Improving a minibinder against cytochrome c oxidase assembly factor 7

The target is cytochrome c oxidase assembly factor 7.

Target sequence: MKRKSEKQTEKRHTHWKIGGLAQDLKAASSCFLMACEKPGKKSVEACHNVGLLAHDGQVNEDGQPDLGKARDYYTRACDGNYASSCFNLSAMFLQGAPGVPKDMGLACEYSMKACDLGHVWACANASRMYKMGDGVDKDEAKAEMLKNRAQQLHKEQQKSVQPLTFG

Starting minibinder: RKELIKELADFVESADPKYEGSTKNGDSGLSASEFASAFFFKFLSLEPSPEDVIRLFKLYRKFSRKNLSLEEIIEAIEEFVEELAE

Modelled complex:
């Protein structure tokens, strides 16, 4: 039997969470920005998180995504070899948007970099791009090599007890 | 395209009972992220069009939020597959 207090607590928690979440995200964004400006390897994850928050839009004044800011901070993190930022850049160039013109060649390049850094889905996407000729000349041998790498990385992640990262 | 959608639907249906209803000793240890990762890997291996890959990227961003339950991920993936059938 679920108690009335559990439902009331969950409802108050959700309301508090919504109102407090926006302020917490703005504070987190400020902290990530400060860490992103520092030299070192820890700064690349912070830069990636600044990009994520700009891409989501909840911390922005108008509540809309800032794709230019997201691109800039993902680029910084990808230059620092943060694989998820490279994959997010690949997705942005594949779709295209104002300020981030569609560029299938760059999409492939960023998927290839993310793949080299161990990103399973980036390897699978790069394999698809070379097999189909999406923004690159078809290359069946490279597509097969990338497919095999994705399969190997997938197996290695399933053996690990560490959680997979979506971000 | 219809074959791709059918393979994805079959994948989700076969995994759903396995993850929720057929768990025995410790097999319930498969995480929601592991199921989602297996789906993304399967989807990309079927050589989807660029437009369908963009749809997958939107789903991927939805999963970047923490603490989604396995049920929530399965439901989102089922909705995704239904939208592909459109």
């Amino acid at each position: 039997m679920k108690r009335k207090s559990e439902k009331q607590t969950e409802k108050r928690h959700t309301h508090w969470k919504i109102g407090g979440l926006a302020q917490d995200l703005k504070a987190a964004s400020s902290c990530f920005l400060m860490a992103c400006e520092k030299p070192g390897k820890k700064s690349v994850e912070a830069c990636h998180n600044v990009g994520l928050l700009a891409h989501d839009g909840q911390v922005n004044e108008d509540g809309q995504p800032d794709l230019g800011k997201a691109r800039d901070y993902y680029t910084r993190a990808c230059d620092g070899n943060y694989a998820s930022s490279c994959f997010n850049l690949s997705a942005m160039f594949l779709q295209g948007a104002p300020g981030v013109p569609k560029d299938m060649g760059l999409a492939c390049e960023y998927s290839m970099k993310a793949c080299d850094l161990g990103h399973v889905w980036a390897c699978a996407n790069a394999s698809r791009m070379y097999k189909m000729g999406d923004g690159v000349d078809k290359d069946e041998a490279k597509a097969e090599m990338l497919k095999n790498r994705a399969q190997q990385l997938h197996k290695e992640q399933q053996k690990s007890v560490q959680p997979l990262t979506f971000g | 395209r219809k074959e791709l959608i059918k393979e994805l639907a079959d994948f989700v249906e076969s995994a759903d009972p396995k993850y929720e209803g057929s768990t025995k000793n410790g097999d319930s240890g498969l995480s929601a992220s592991e199921f989602a990762s297996a789906f993304f890997f399967k989807f990309l291996s079927l050589e989807p069009s660029p437009e369908d890959v963009i749809r997958l990227f939107k789903l991927y961003r939805k999963f970047s939020r923490k603490n989604l339950s396995l049920e929530e991920i399965i439901e989102a993936i089922e909705e995704f597959v239904e939208e592909l059938a459109e």

All structures and binding effects described here are computed predictions, not laboratory measurements.

The first design carries F40Y, a substitution that is expected to hurt binding. F40, in the binder's second helix, packs against the target's W121 and F166. Tyrosine keeps the ring but adds a hydroxyl, and the binder no longer has a reliably predicted placement. A polar tip may be hard to accommodate among these aromatic side chains. The starting design remains the running best.

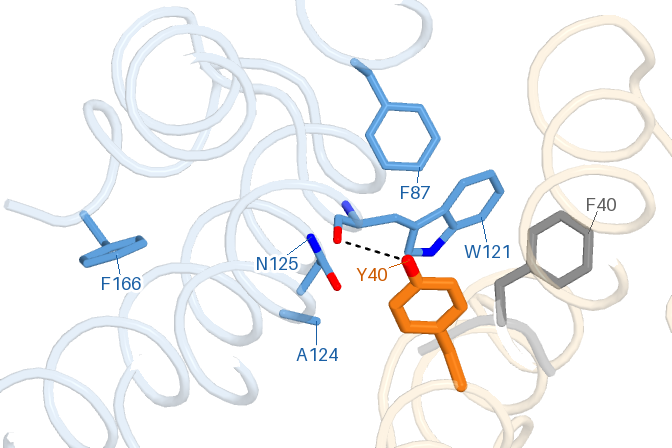
F40Y is shown near target F87, W121, A124, N125 and F166, with the old side chain gray, the new one orange and the target's residues blue. In every panel, a dashed line is a polar contact in that particular model; the description keeps to bonds found in a majority of the models.

V53Q, in the binder's third helix, is expected to hurt. The original valine rests against the target's R128, whereas the glutamine design yields no dependable model of the complex. Arginine has a hydrocarbon stem as well as a charged tip, and a compact nonpolar neighbor may suit it better than a longer amide does.

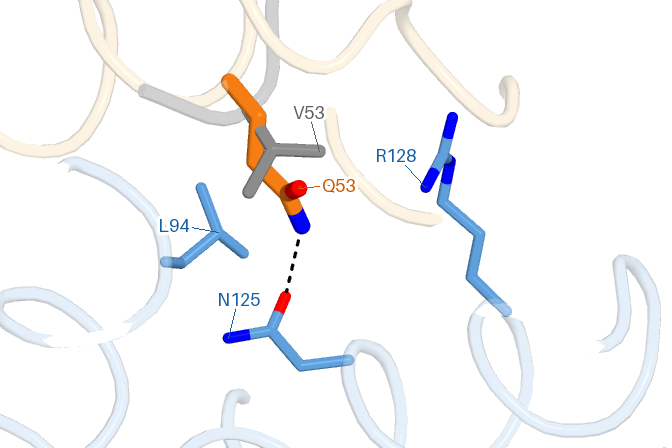
V53Q is shown with target L94, N125 and R128.

With F40Q, the design is expected to lose binding strength. Glutamine gives up the ring that lies against target W121 and F166, and how the binder would sit becomes uncertain. Together with the tyrosine result, this suggests that the site prefers a wholly nonpolar side chain.

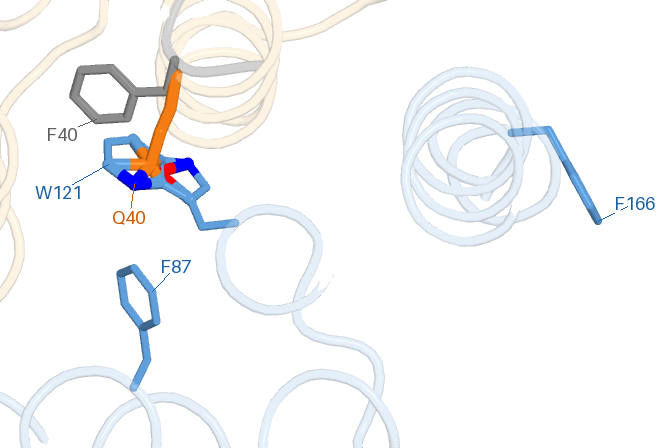
F40Q is shown with target F87, W121 and F166.

I54A is expected to hurt. From the third helix, I54 packs against the target's L94 and Q95. Alanine offers only a methyl group, and no convincing bound arrangement emerges. Lost hydrophobic surface is a plausible cause in this setting, and the running best keeps its isoleucine.

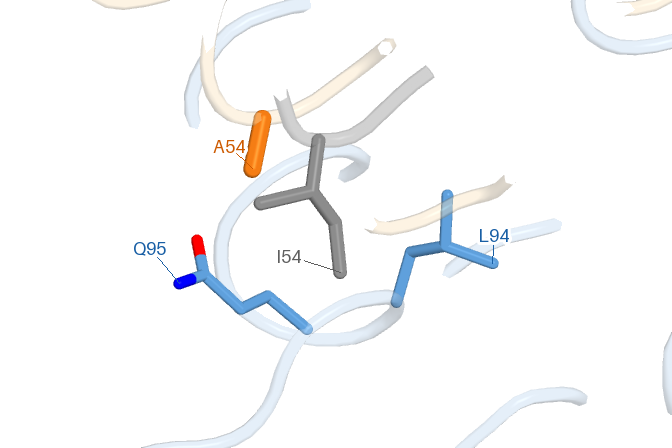
I54A is shown with target L94 and Q95.

The next design combines S33A, F40I and F41V in the second helix, and the set is expected to hurt. In the running best, S33 touches target F166, F40 meets W121 and F166, and F41 lies against A150 and Q151. The variant cannot be placed with confidence. Exchanging aromatic rings for smaller, beta-branched side chains could leave gaps and weaken the helix, but no single substitution can be blamed.

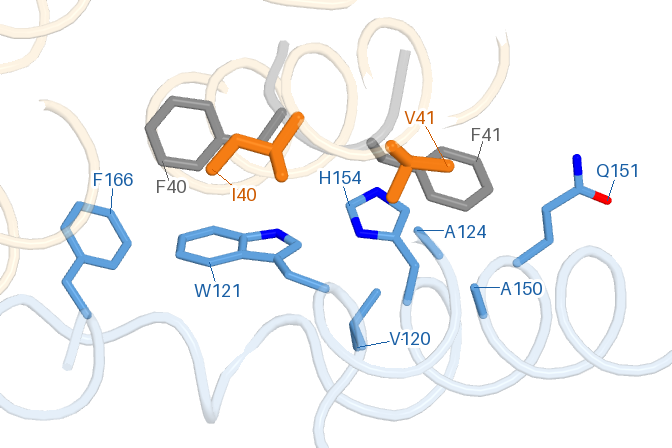
F41V and F40I are shown with target V120, W121, A124, A150, Q151, H154 and F166.

R61M is expected to make little difference. Methionine packs against the target's H55 from the third helix, as arginine does, which suggests that this contact needs no positive charge. The binder shifts: its S37 reaches target L164 and its Y60 reaches N88, while its S33 leaves F166. The substitution is not carried forward.

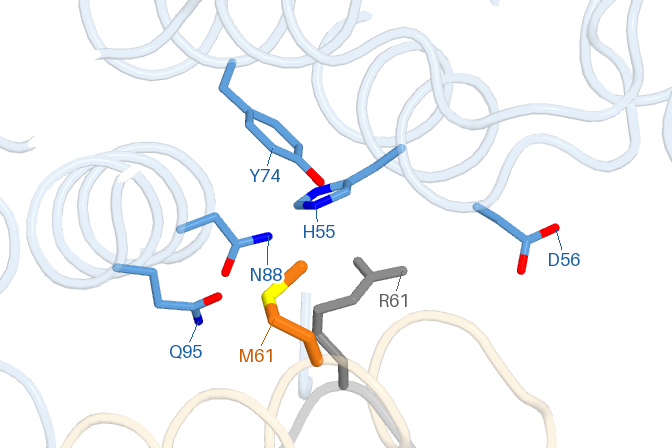
R61M is shown with target H55, D56, Y74, N88 and Q95.

Made together, V53T, F57L and R61Y are expected to hurt. The original third-helix residues contact target R128 through V53, F87, A91 and L94 through F57, and H55 through R61. With the replacements, the binding geometry is left unresolved. Threonine adds polarity, leucine removes a broad ring and tyrosine introduces a rigid one, and their effects cannot be separated.

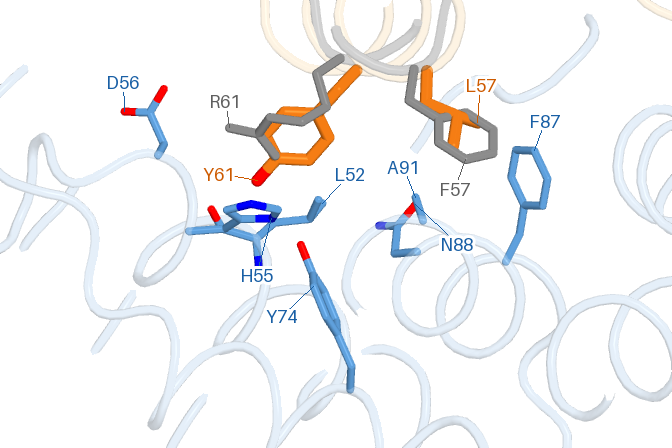
F57L and R61Y, laid onto the earlier design's pose, are shown with target L52, H55, D56, Y74, F87, N88 and A91.

E47Y is expected to help a great deal. E47, in the loop between the binder's second and third helices, packs against the target's K131 and forms a salt bridge with it. Tyrosine gives up that charge pair but packs against S127, R128 and K131 and hydrogen-bonds to S127. The likely advantage is a ring that covers the stems of the basic side chains while its hydroxyl finds a partner.

Elsewhere, binder S37 gains contact with target L164 and binder F41 with V120. Binder Y60 moves its hydrogen bond from the backbone of target F166 to that of G167, and binder S33 loses contact with F166. This design becomes the running best, and later designs keep Y47.

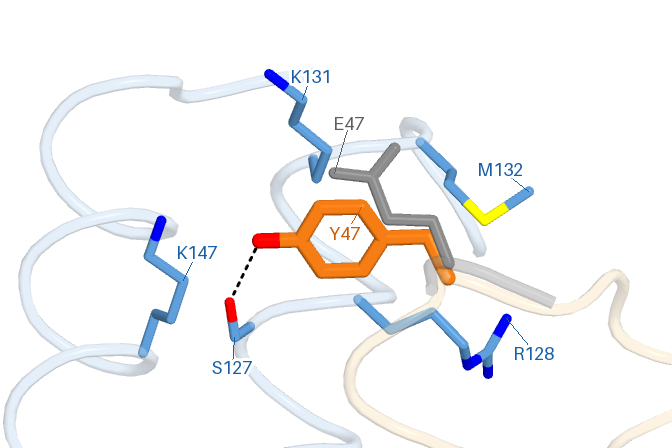
E47Y is shown with target S127, R128, K131, M132 and K147.

V53E is expected to hurt badly. In the running best, V53 packs against both L94 and R128 of the target. Glutamate might seem a natural partner for arginine, yet the design has no trustworthy docked structure. As with glutamine, the probable difficulty is a longer polar side chain in a place suited to close nonpolar packing.

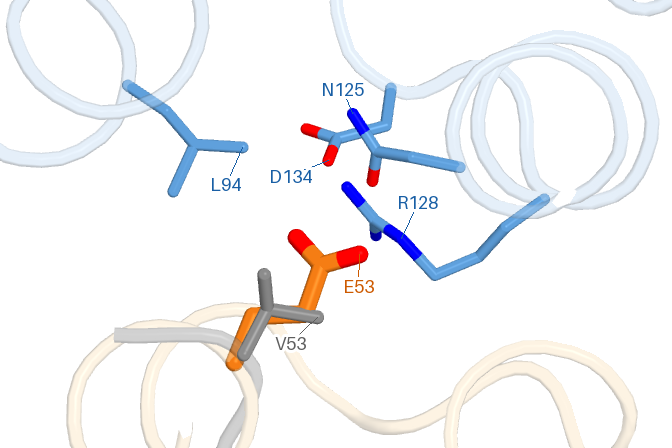
V53E, laid onto the earlier design's pose, is shown with target L94, N125, R128 and D134.

F40Y, now alongside Y47, is expected to hurt severely. Phenylalanine still packs against target W121 and F166 in the running best, and adding the hydroxyl again leaves the binder's placement in doubt. The gain in the loop does not appear to make this site any more tolerant.

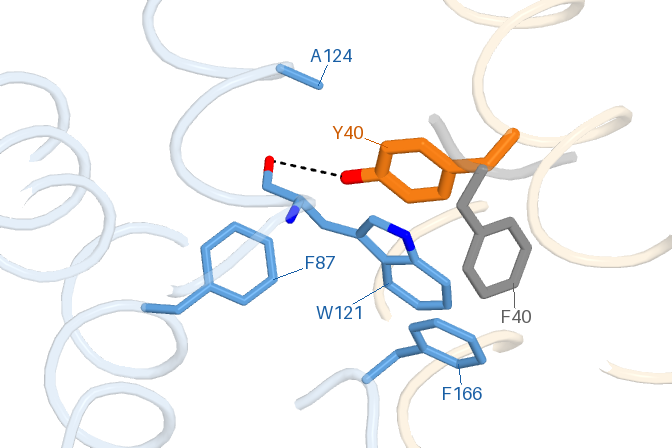
F40Y is shown with target F87, W121, A124 and F166.

For R61T, the expectation is that it hurts. Arginine reaches the target's H55, but the shorter threonine keeps no consistent contact with the target. Binder A36 and F40 also lose their packing against target F166, and binder S37 loses L164. Since methionine is tolerated, reach probably matters more than charge at position 61.

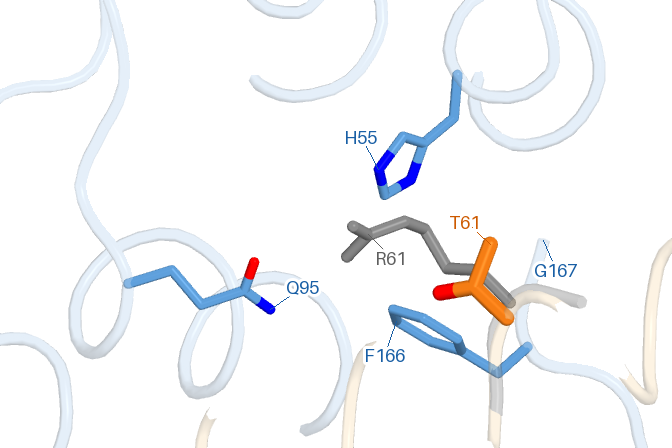
R61T is shown with target H55, Q95, F166 and G167.

L30K, F40H and L44T, all in the second helix, are together expected to hurt greatly. L30 has no regular target contact, but F40 packs against target W121 and F166, and L44 against W121 and A124. No credible complex is predicted for the variant. Making both neighbors of the tryptophan smaller and more polar is a reasonable explanation, though the lysine could contribute as well.

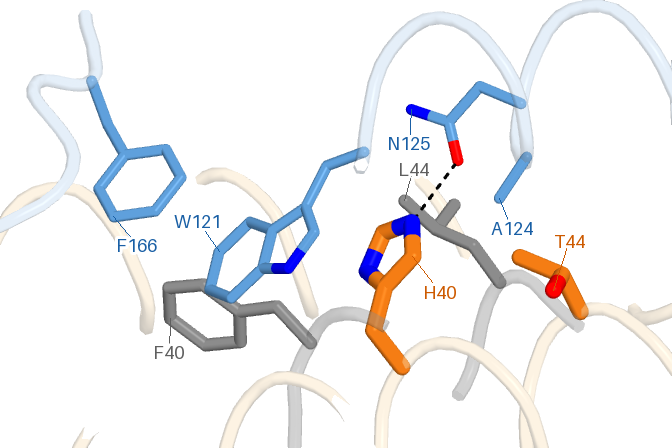
F40H and L44T are shown with target W121, A124, N125 and F166.

P50S is expected to help. P50, early in the third helix, only grazes target L94, R128 and D134. Serine brushes the same residues and M104 just as lightly, so the contacts do not explain the gain. Replacing a rigid proline might let the start of the helix settle differently, but that is conjecture. S50 joins Y47 in the new running best.

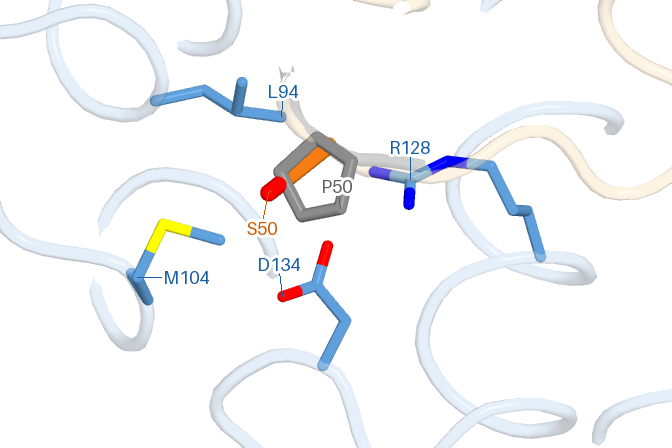
P50S is shown with target L94, M104, R128 and D134.

R65K is expected to leave binding about the same. R65, in the third helix, packs against the target's D56 and forms a salt bridge with it. Lysine keeps the packing and the positive charge but not the bridge, so that particular pairing seems to contribute little. The running best retains arginine.

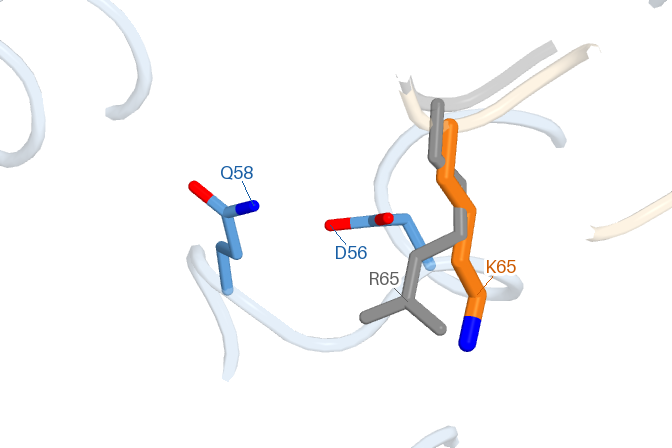
R65K is shown with target D56 and Q58.

A design with S33Q, A38D and I54A is expected to help. In the second helix, S33 packs against target L164, whereas Q33 only skims P163 and F166. A38 lightly touches target H154, and D38 is similarly peripheral, near H154 and Q158. In the third helix, A54 gives up isoleucine's packing against target L94, keeps contact with Q95 and adds a backbone hydrogen bond to it. Binder S37 also gains a hydrogen bond to target Q157, while binder F57 now packs against Q95 and binder Y60 against N88.

The smaller residue may let the third helix sit closer. However, I54A alone is expected to hurt the starting design, so its effect may depend on the surrounding sequence, or the other substitutions may outweigh it. None can take individual credit, and all three pass into the running best.

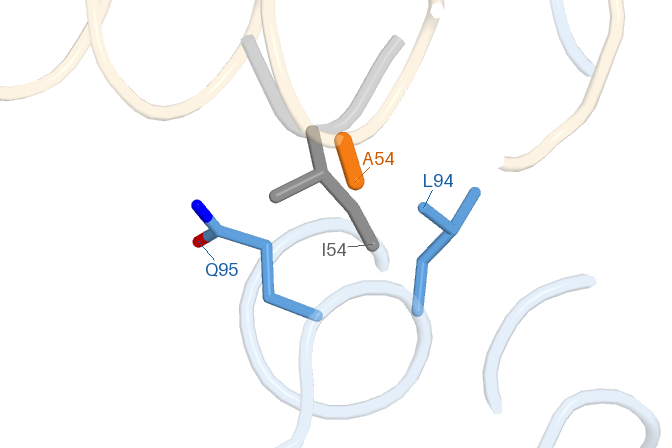
I54A is shown with target L94 and Q95.

R61F is expected to neither help nor hurt appreciably. Phenylalanine keeps arginine's contact with target H55 and extends to N88, A91 and Q95, while binder S64 loses its hydrogen bond to the backbone of target F166. The gains and the loss may offset each other, and broader contact alone brings no predicted advantage. R61 stays.

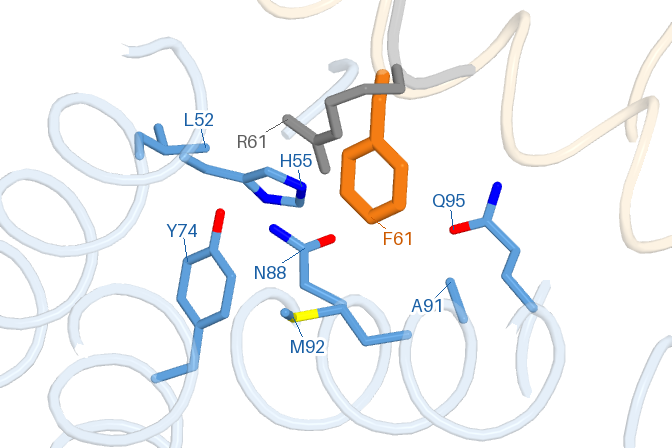
R61F is shown with target L52, H55, Y74, N88, A91, M92 and Q95.

The best design overall carries S33Q, A38D, E47Y, P50S and I54A. It is expected to bind far better than the starting design, and its interface is predicted with confidence.

Final sequence: RKELIKELADFVESADPKYEGSTKNGDSGLSAQEFASDFFFKFLSLYPSSEDVARLFKLYRKFSRKNLSLEEIIEAIEEFVEELAE

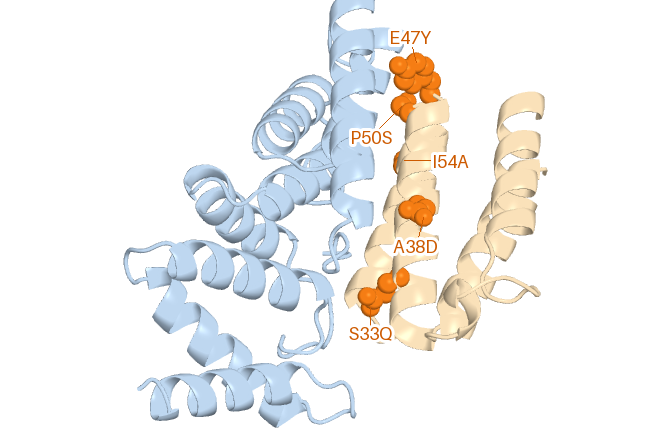
The whole final complex is shown with the target pale blue, the binder pale orange and the side chains that differ from the start as orange spheres.

For this target, the predictions favor a nonpolar and aromatic core. Binder F40, L44 and Y60 gather around target W121, and binder A36, F40, Y60, F63 and S64 contact target F166. Binder F41 covers target V120, A150, Q151 and H154, while binder F57 covers F87, A91, L94 and Q95. The evidence is clearest for phenylalanine at position 40, since F41, L44 and F57 are changed only in combinations and the others go untested.

Around that core, the predictions favor tyrosine at binder position 47, against target S127, R128 and K131, and a compact nonpolar valine at 53, against L94 and R128. Position 61 seems to need enough reach for target H55, whether from arginine, methionine or phenylalanine, and position 65 accepts arginine or lysine beside target D56. Serine is preferred to proline at 50, and alanine at 54 is supported only in a design that also has Q33, D38, Y47 and S50.

The changes to avoid, by these predictions, are polar groups at binder position 40, longer polar or charged side chains at 53, and a short residue such as threonine at 61. Even beside the target's basic residues, well-fitted packing appears to count for more than an opposite charge.